# Redesigning a minibinder against the flagellar rod protein FlgB

A single tyrosine stands out in the binding site studied here, offering a broad aromatic face and a polar hydroxyl among mostly greasy neighbours. It belongs to FlgB, a bacterial flagellar basal body rod protein, and the binder is an 81-residue helical minibinder. The structures and the binding outcomes on this page were all computed; none was measured.

Target sequence (FlgB): MLLDVTARYLVASLRTLARRQAALAGNLANAHTPGYARVDVDFGATLRAVWEDGSPDGVPAGGVAFLRADGTEVDPELEAVEVARTALQAMAVTALLSTKLEMLRSAILEGRR

Starting binder sequence: SVKELVDEVIKRVGSPRIEKLLKSMMEKGISGFWILQVAVQAVMGVVTGESPEEILKELKEDLEKFKDDPDVKAVLKLIDQ

Predicted structure:
């Protein structure tokens, strides 16, 4: 089913947050690796690139296009906080997407008339 | 539609400052992409306990990267109001 612009944006947002979770998990796995530089995901730039590419699924092939090394050392406690924050954000965006999909489903059923 | 999402976001965010920003962006005919970015980032900020002031500061910092876009310039002016 073809998603409207709003649903497409919400899907892209969720995929971007999933990429951030993977980056944060990688940081945690390497918290004690000498010389490991922390990486993160620039949410706005990633989302804009996904949007401009026109991908219906929201994430470019290759998977990590907008991960950035921010140059700081990994602090596992702060990283765990960021994992929890990202999970809360993903839950909030999922709730918006669910609400949006119900609006779309209701409009389709009404349009059959 | 973008308006339907903005209405939902306004309910979840509960901030007059962010509501005013989103409504002003729609009234000025700003691109749906930028309206959606403001709306989604606001919800993400609220759910992690950020104040409206923190949300707007982060939005401004992120949008400065795109300030050559006329819509972004307009949004930055609206944030400063």
């Amino acid at each position: 089913m073809l998603l409207d612009v709003t649903a497409r944006y919400l899907v892209a947002s969720l995929r971007t947050l999933a990429r951030r979770q993977a980056a944060l998990a990688g940081n945690l796995a390497n918290a004690h690796t000498p010389g490991y530089a922390r990486v993160d995901v620039d949410f706005g730039a990633t989302l804009r690139a996904v949007w401009e590419d026109g991908s219906p699924d929201g994430v470019p092939a290759g998977g990590v296009a907008f991960l950035r090394a921010d140059g700081t050392e990994v602090d596992p406690e702060l990283e765990a906080v960021e994992v929890a924050r990202t999970a809360l954000q993903a839950m909030a965006v999922t709730a918006l997407l669910s609400t949006k999909l119900e609006m779309l489903r209701s409009a389709i059923l009404e349009g059959r008339r | 539609s973008v308006k339907e999402l903005v209405d939902e976001v306004i309910k979840r965010v509960g901030s007059p400052r962010i509501e005013k920003l989103l409504k002003s962006m729609m009234e000025k005919g700003i691109s749906g992409f930028w309206i959606l970015q403001v709306a989604v980032q606001a919800v993400m900020g609220v759910v992690t306990g950020e104040s409206p002031e923190e949300i707007l500061k982060e939005l401004k910092e992120d949008l400065e990267k795109f300030k050559d876009d006329p819509d972004v310039k307009a949004v930055l002016k609206l944030i400063d109001q």

The tyrosine is Tyr9 of the target. Around it, target helices supply a greasy surface that includes Leu10, Leu17, Leu88, Ala92, Val93 and Leu96, with Phe43 nearby. Charged target residues flank it: Arg48, Arg85, Lys100 and, in a loop, Asp42. The starting binder covered this surface mainly with its helices 1 and 3, while helix 4 reached Asp42 and Arg48. Each trial below was compared with the current lead, which at first was the starting design.

## Trial 1: V47A

Trial 1 shortened Val47, on helix 3 of the binder, to alanine. The variant came out far behind in the prediction, and the starting design remained the current lead. Val47 had rested against Leu88, Gln89 and Ala92 of the target. With Ala47, the model found no dependable placement for the binder, so no new contacts can be read. A likely reason is the loss of greasy bulk facing Leu88 and Ala92.

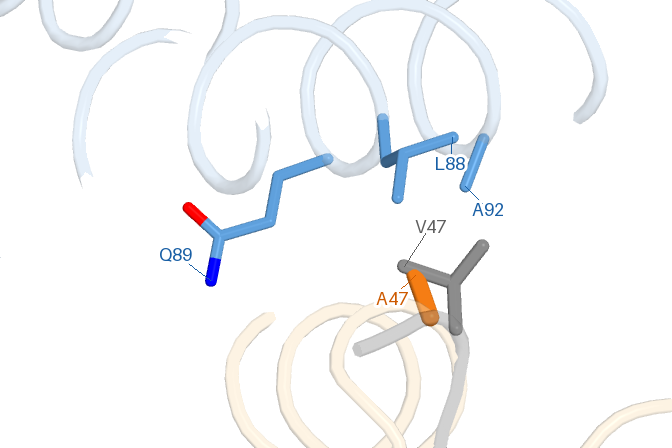
Close-up of V47A laid onto the earlier design's pose, with the old side chain in gray, the new one in orange and target residues Leu88, Gln89 and Ala92 in blue. The close-ups each come from a single predicted structure, whose polar contacts are dashed; the text goes by what most predictions agree on, which may be fewer bonds.

## Trial 2: K65R

The mutation in trial 2 exchanged one positive residue for another, at position 65 on the binder's helix 4. Predicted binding was about level with the current lead, which did not change. Lys65 had formed a salt bridge with the target's Asp42, and Arg65 formed one too. That shared charge probably explains the even result, although binder Leu5 lost its contact with target Leu10.

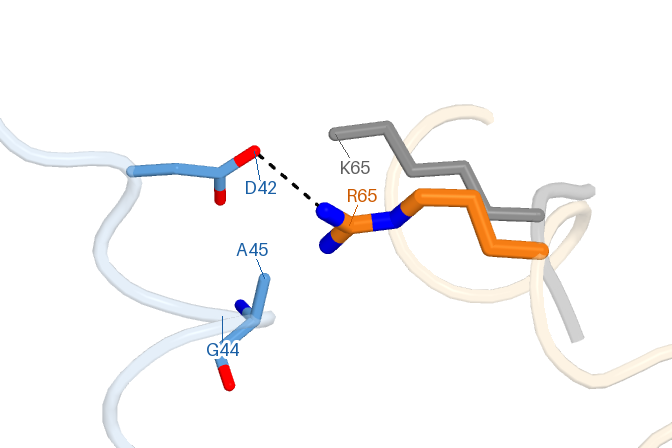
Close-up of K65R, with target residues Asp42, Gly44 and Ala45.

## Trial 3: L5Q

Here Leu5, on helix 1 of the binder, became glutamine. The change was predicted to destabilize the complex badly, and the current lead stayed in place. Leu5 had been tucked against Thr6, Leu10 and Leu96 of the target. The glutamine variant gave no trustworthy pose, so its own contacts are unknown. The inference is that a polar side chain is a poor substitute for a greasy one beside two leucines.

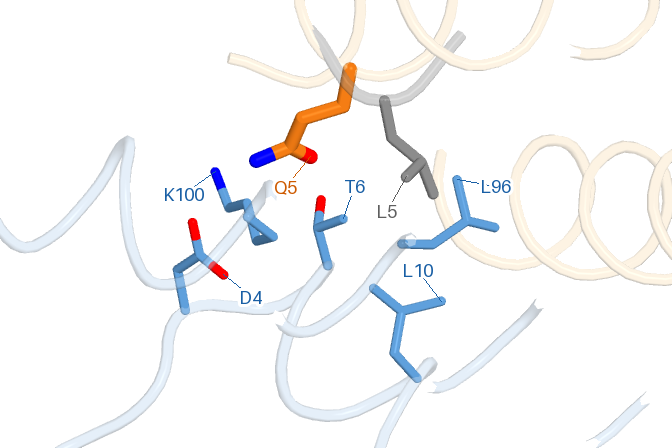
Close-up of L5Q laid onto the earlier design's pose, with target residues Asp4, Thr6, Leu10, Leu96 and Lys100.

## Trial 4: V40N

Trial 4 replaced Val40, on helix 3 of the binder, with asparagine. The variant was expected to be a weaker binder, by a plain margin, and was not carried forward. Val40 had lain against Tyr9 of the target. Asn40 kept that contact and added a hydrogen bond to the target's Ser13. The new bond evidently did not make up for the swap, perhaps because a polar group suits these mainly greasy surroundings less well.

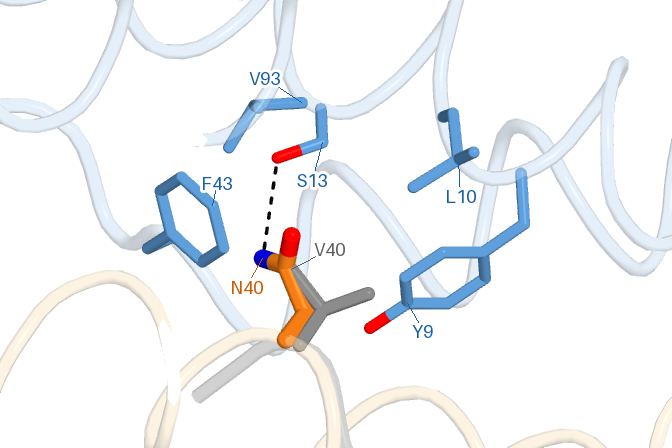
Close-up of V40N, with target residues Tyr9, Leu10, Ser13, Phe43 and Val93.

## Trial 5: V47A and F66D

Two mutations went in together: V47A again, on helix 3, and F66D, on helix 4 of the binder. The pair came out plainly ahead in the prediction and became the current lead. Ala47 only grazed Leu88 and Ala92 of the target. At position 66, phenylalanine had lain against the target's Arg48; aspartate stayed close and also formed a salt bridge with it. Elsewhere, binder Phe33 gained contact with target Leu47, and binder Val43 with target Ala92.

Since V47A alone had fared so poorly in trial 1, F66D made the difference when Ala47 was present, probably through its negative charge facing an arginine. F66D was not tested with Val47.

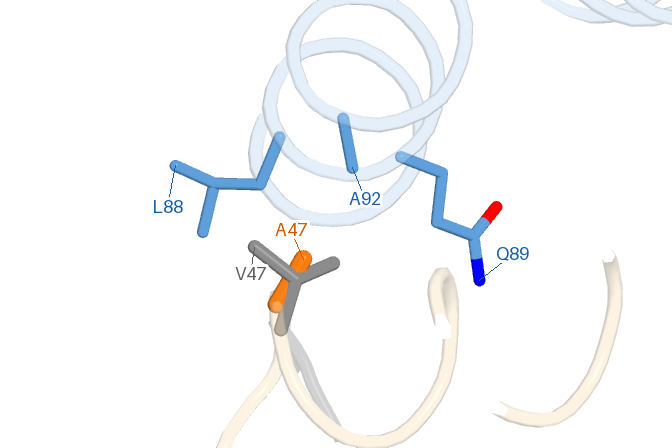
Close-up of V47A as made in trial 5, with target residues Leu88, Gln89 and Ala92.

## Trial 6: G32D

Trial 6 gave position 32, on the binder's helix 3, an aspartate in place of glycine. It was predicted to stabilize the complex, again by a plain margin, and the variant became the current lead. Gly32 had made no steady contact with the target, and Asp32 did little more than brush Val5. So slight a contact does not explain the gain.

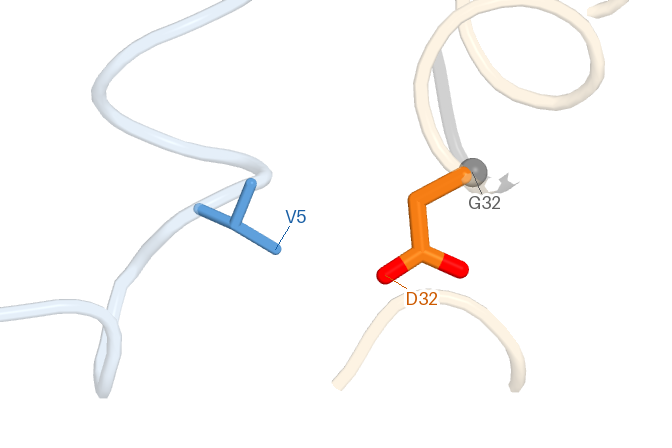
Close-up of G32D, with target residue Val5.

## Trial 7: V40I

Trial 7 returned to position 40 and lengthened valine to isoleucine. The larger side chain came out plainly behind in the prediction, leaving the current lead as it was. Ile40 still met the target's Tyr9 and now reached Leu10 as well, while binder Glu4 gained a salt bridge with target Lys100. Against that, binder Val43 lost Ala92 and binder Met44 lost Leu17. The extra bulk may have disturbed these neighbouring contacts.

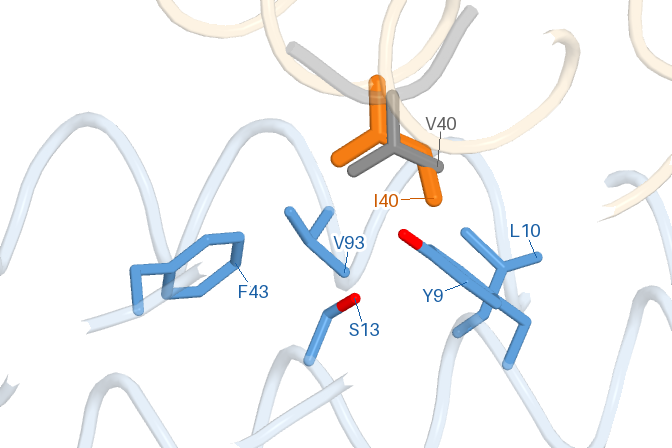
Close-up of V40I, with target residues Tyr9, Leu10, Ser13, Phe43 and Val93.

## Trial 8: M44L

In trial 8, Met44 on the binder's helix 3 became leucine. This was expected to be a weaker binder, plainly so, and the current lead held. Met44 had touched Leu17, Phe43, Gln89 and Val93 of the target; Leu44 kept only Phe43 and Gln89. Both residues are greasy, so the likelier cause is shape: methionine's longer, unbranched chain reached more of the pocket.

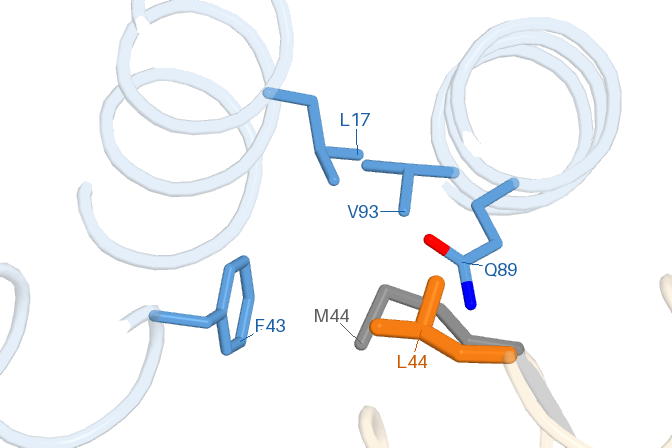
Close-up of M44L, with target residues Leu17, Phe43, Gln89 and Val93.

## Trial 9: F33Q

Trial 9 put glutamine in place of Phe33, on helix 3 of the binder. The prediction barely separated the two designs, and the current lead was kept. Phe33 had spread over Tyr9, Leu47, Arg48 and Trp51 of the target, whereas Gln33 retained only Trp51. Such a loss might be expected to cost something, and the contacts do not explain why it did not.

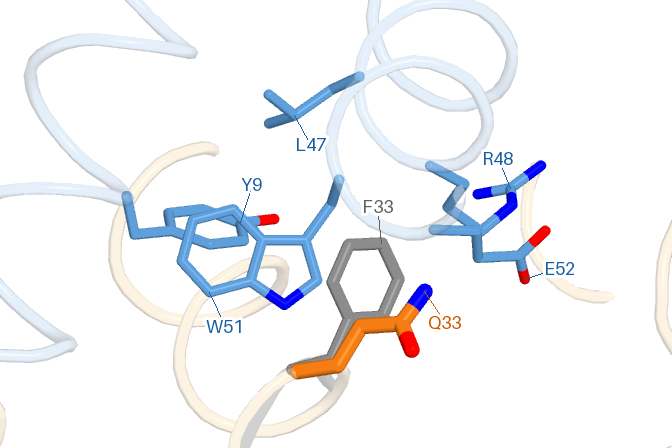
Close-up of F33Q, with target residues Tyr9, Leu47, Arg48, Trp51 and Glu52.

## Trial 10: V40A

This mutation trimmed Val40 to alanine. It was predicted to destabilize the complex by a wide margin, so Val40 stayed in the current lead. Where valine had lain against the target's Tyr9, alanine just skimmed it. Binder Asp66 also lost its packing against target Arg48. The simplest inference is that alanine is too small to fill the space beside the tyrosine.

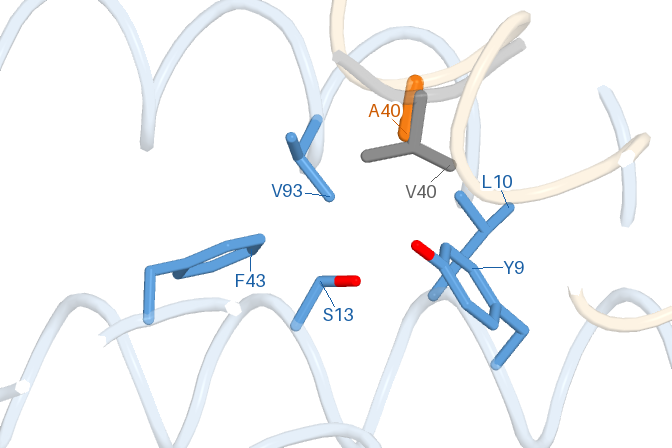
Close-up of V40A, with target residues Tyr9, Leu10, Ser13, Phe43 and Val93.

## Trial 11: R12D and M44L

Trial 11 combined R12D, on helix 1 of the binder, with M44L, on helix 3. The double variant came out plainly behind in the prediction, and the current lead did not move. Arg12 had lain along Ala95 and Leu96 of the target and hydrogen-bonded to Thr99; Asp12 merely grazed Leu96. Leu44 again lacked the contacts with Leu17 and Val93. M44L had already fallen behind by itself, so this trial cannot show what R12D contributed.

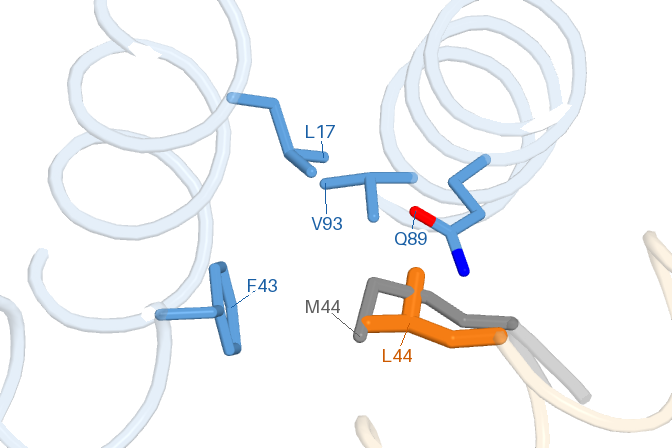
Close-up of M44L as made in trial 11, with target residues Leu17, Phe43, Gln89 and Val93.

## Trial 12: E4F

Here Glu4, on the binder's helix 1, gave way to phenylalanine. The variant was expected to be a plainly stronger binder and became the current lead. In the previous lead, Glu4 had made only glancing contact with Lys100 and Met103 of the target. Phe4 settled against Met103. A large aromatic side chain probably suits the greasy methionine better than a charged one does.

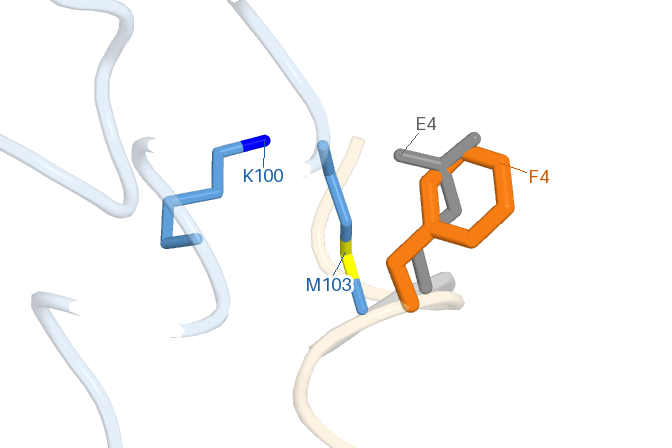
Close-up of E4F, with target residues Lys100 and Met103.

## Trial 13: Q37S and A47V

Two helix 3 mutations were paired: Q37S, and A47V, which restored the original valine. Together they were predicted to bind about as well as the current lead, which was retained. Ser37 skimmed the target's Tyr9 much as Gln37 had. Val47 recovered its contacts with Leu88, Gln89 and Ala92, but on helix 1 Glu8 lost its contact with target Thr99, and Arg12 its hydrogen bond there. These changes may have offset one another.

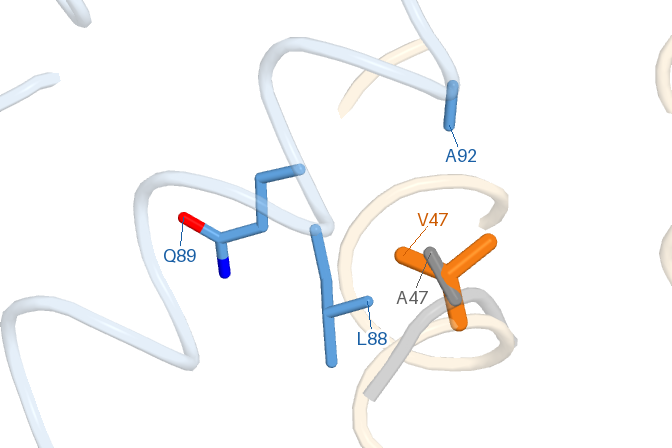
Close-up of A47V, with target residues Leu88, Gln89 and Ala92.

## Trial 14: Q37S

Trial 14 made the serine mutation at position 37 by itself. It neither gained nor lost noticeably in the prediction, and Gln37 was kept. Both side chains met the target's Tyr9 only lightly, so there was little contact to lose.

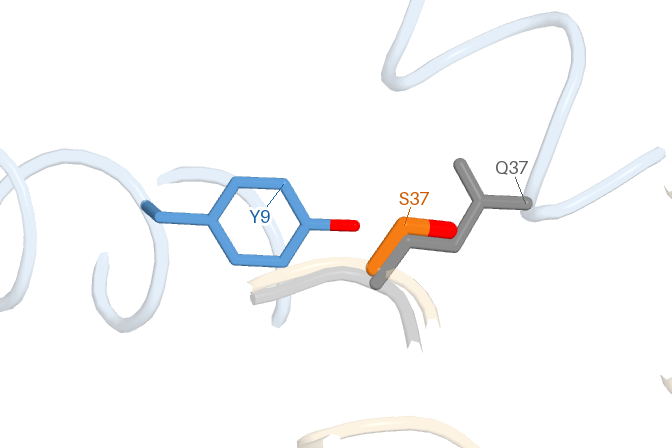
Close-up of Q37S, with target residue Tyr9.

## Trial 15: D7E

Position 7, on helix 1 of the binder, went from aspartate to glutamate. Predicted stability of the complex was essentially unchanged, as was the current lead. Neither side chain made steady contact with the target, and both carry a negative charge, which fits the flat result.

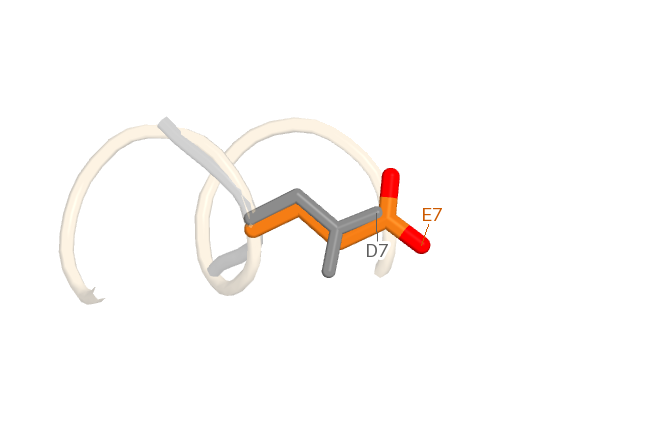
Close-up of D7E, with no target residue near enough to be drawn.

## Trial 16: Q37N

Trial 16 tried asparagine at position 37. The variant ran level with the current lead in the prediction and did not replace it. Asn37 formed a hydrogen bond to the target's Tyr9, where Gln37 had made only light contact. The contacts do not show why this brought no benefit.

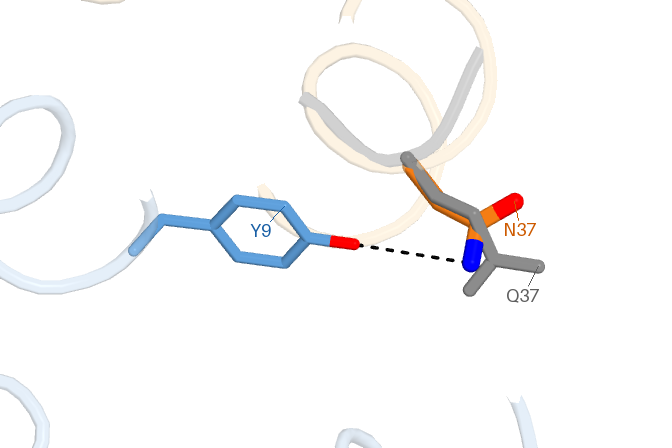
Close-up of Q37N, with target residue Tyr9.

## The final design

The best design overall was the lead set in trial 12, carrying E4F, G32D, V47A and F66D. It was predicted to be a far stronger binder than the starting design.

Final binder sequence: SVKFLVDEVIKRVGSPRIEKLLKSMMEKGISDFWILQVAVQAVMGVATGESPEEILKELKEDLEKDKDDPDVKAVLKLIDQ

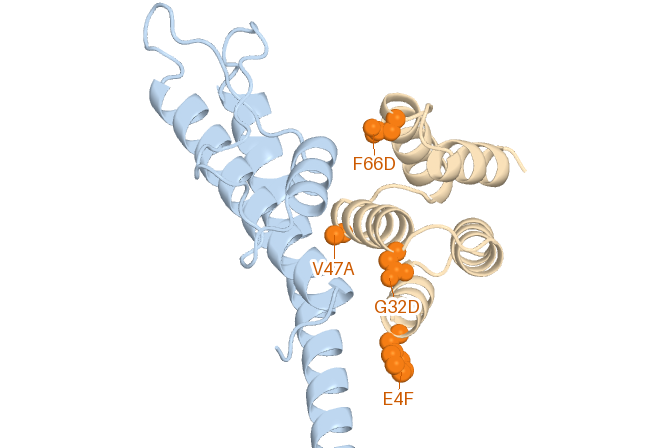
The whole final complex, with the target in pale blue, the binder in pale orange and the side chains that differ from the start as orange spheres.

## What this target wants from a binder

The predictions favor a greasy core on binder helices 1 and 3. Position 5 calls for a greasy residue such as leucine against Thr6, Leu10 and Leu96; glutamine there did great harm. Position 40, beside Tyr9, favors valine: alanine, asparagine and isoleucine all fell behind, alanine furthest. Position 44 favors methionine, which reached Leu17 and Val93 where leucine did not.

At the edges, the needs differ. Position 4 favors an aromatic residue against Met103. Position 66 favors a negative charge facing Arg48, at least alongside Ala47, and position 65 accepts either positive residue near Asp42. Asp32 helped for reasons the contacts leave open.

Some positions are more forgiving. Position 37 tolerated serine and asparagine, and position 33 tolerated glutamine despite lost contacts. Position 47 depends on its surroundings: alanine was very costly in the starting design, yet valine brought no clear gain when restored later alongside Q37S. R12D remains unresolved. The main things to avoid are trimming or adding bulk beside Tyr9, placing polar groups in the greasy core, and assuming that an added hydrogen bond will improve predicted binding.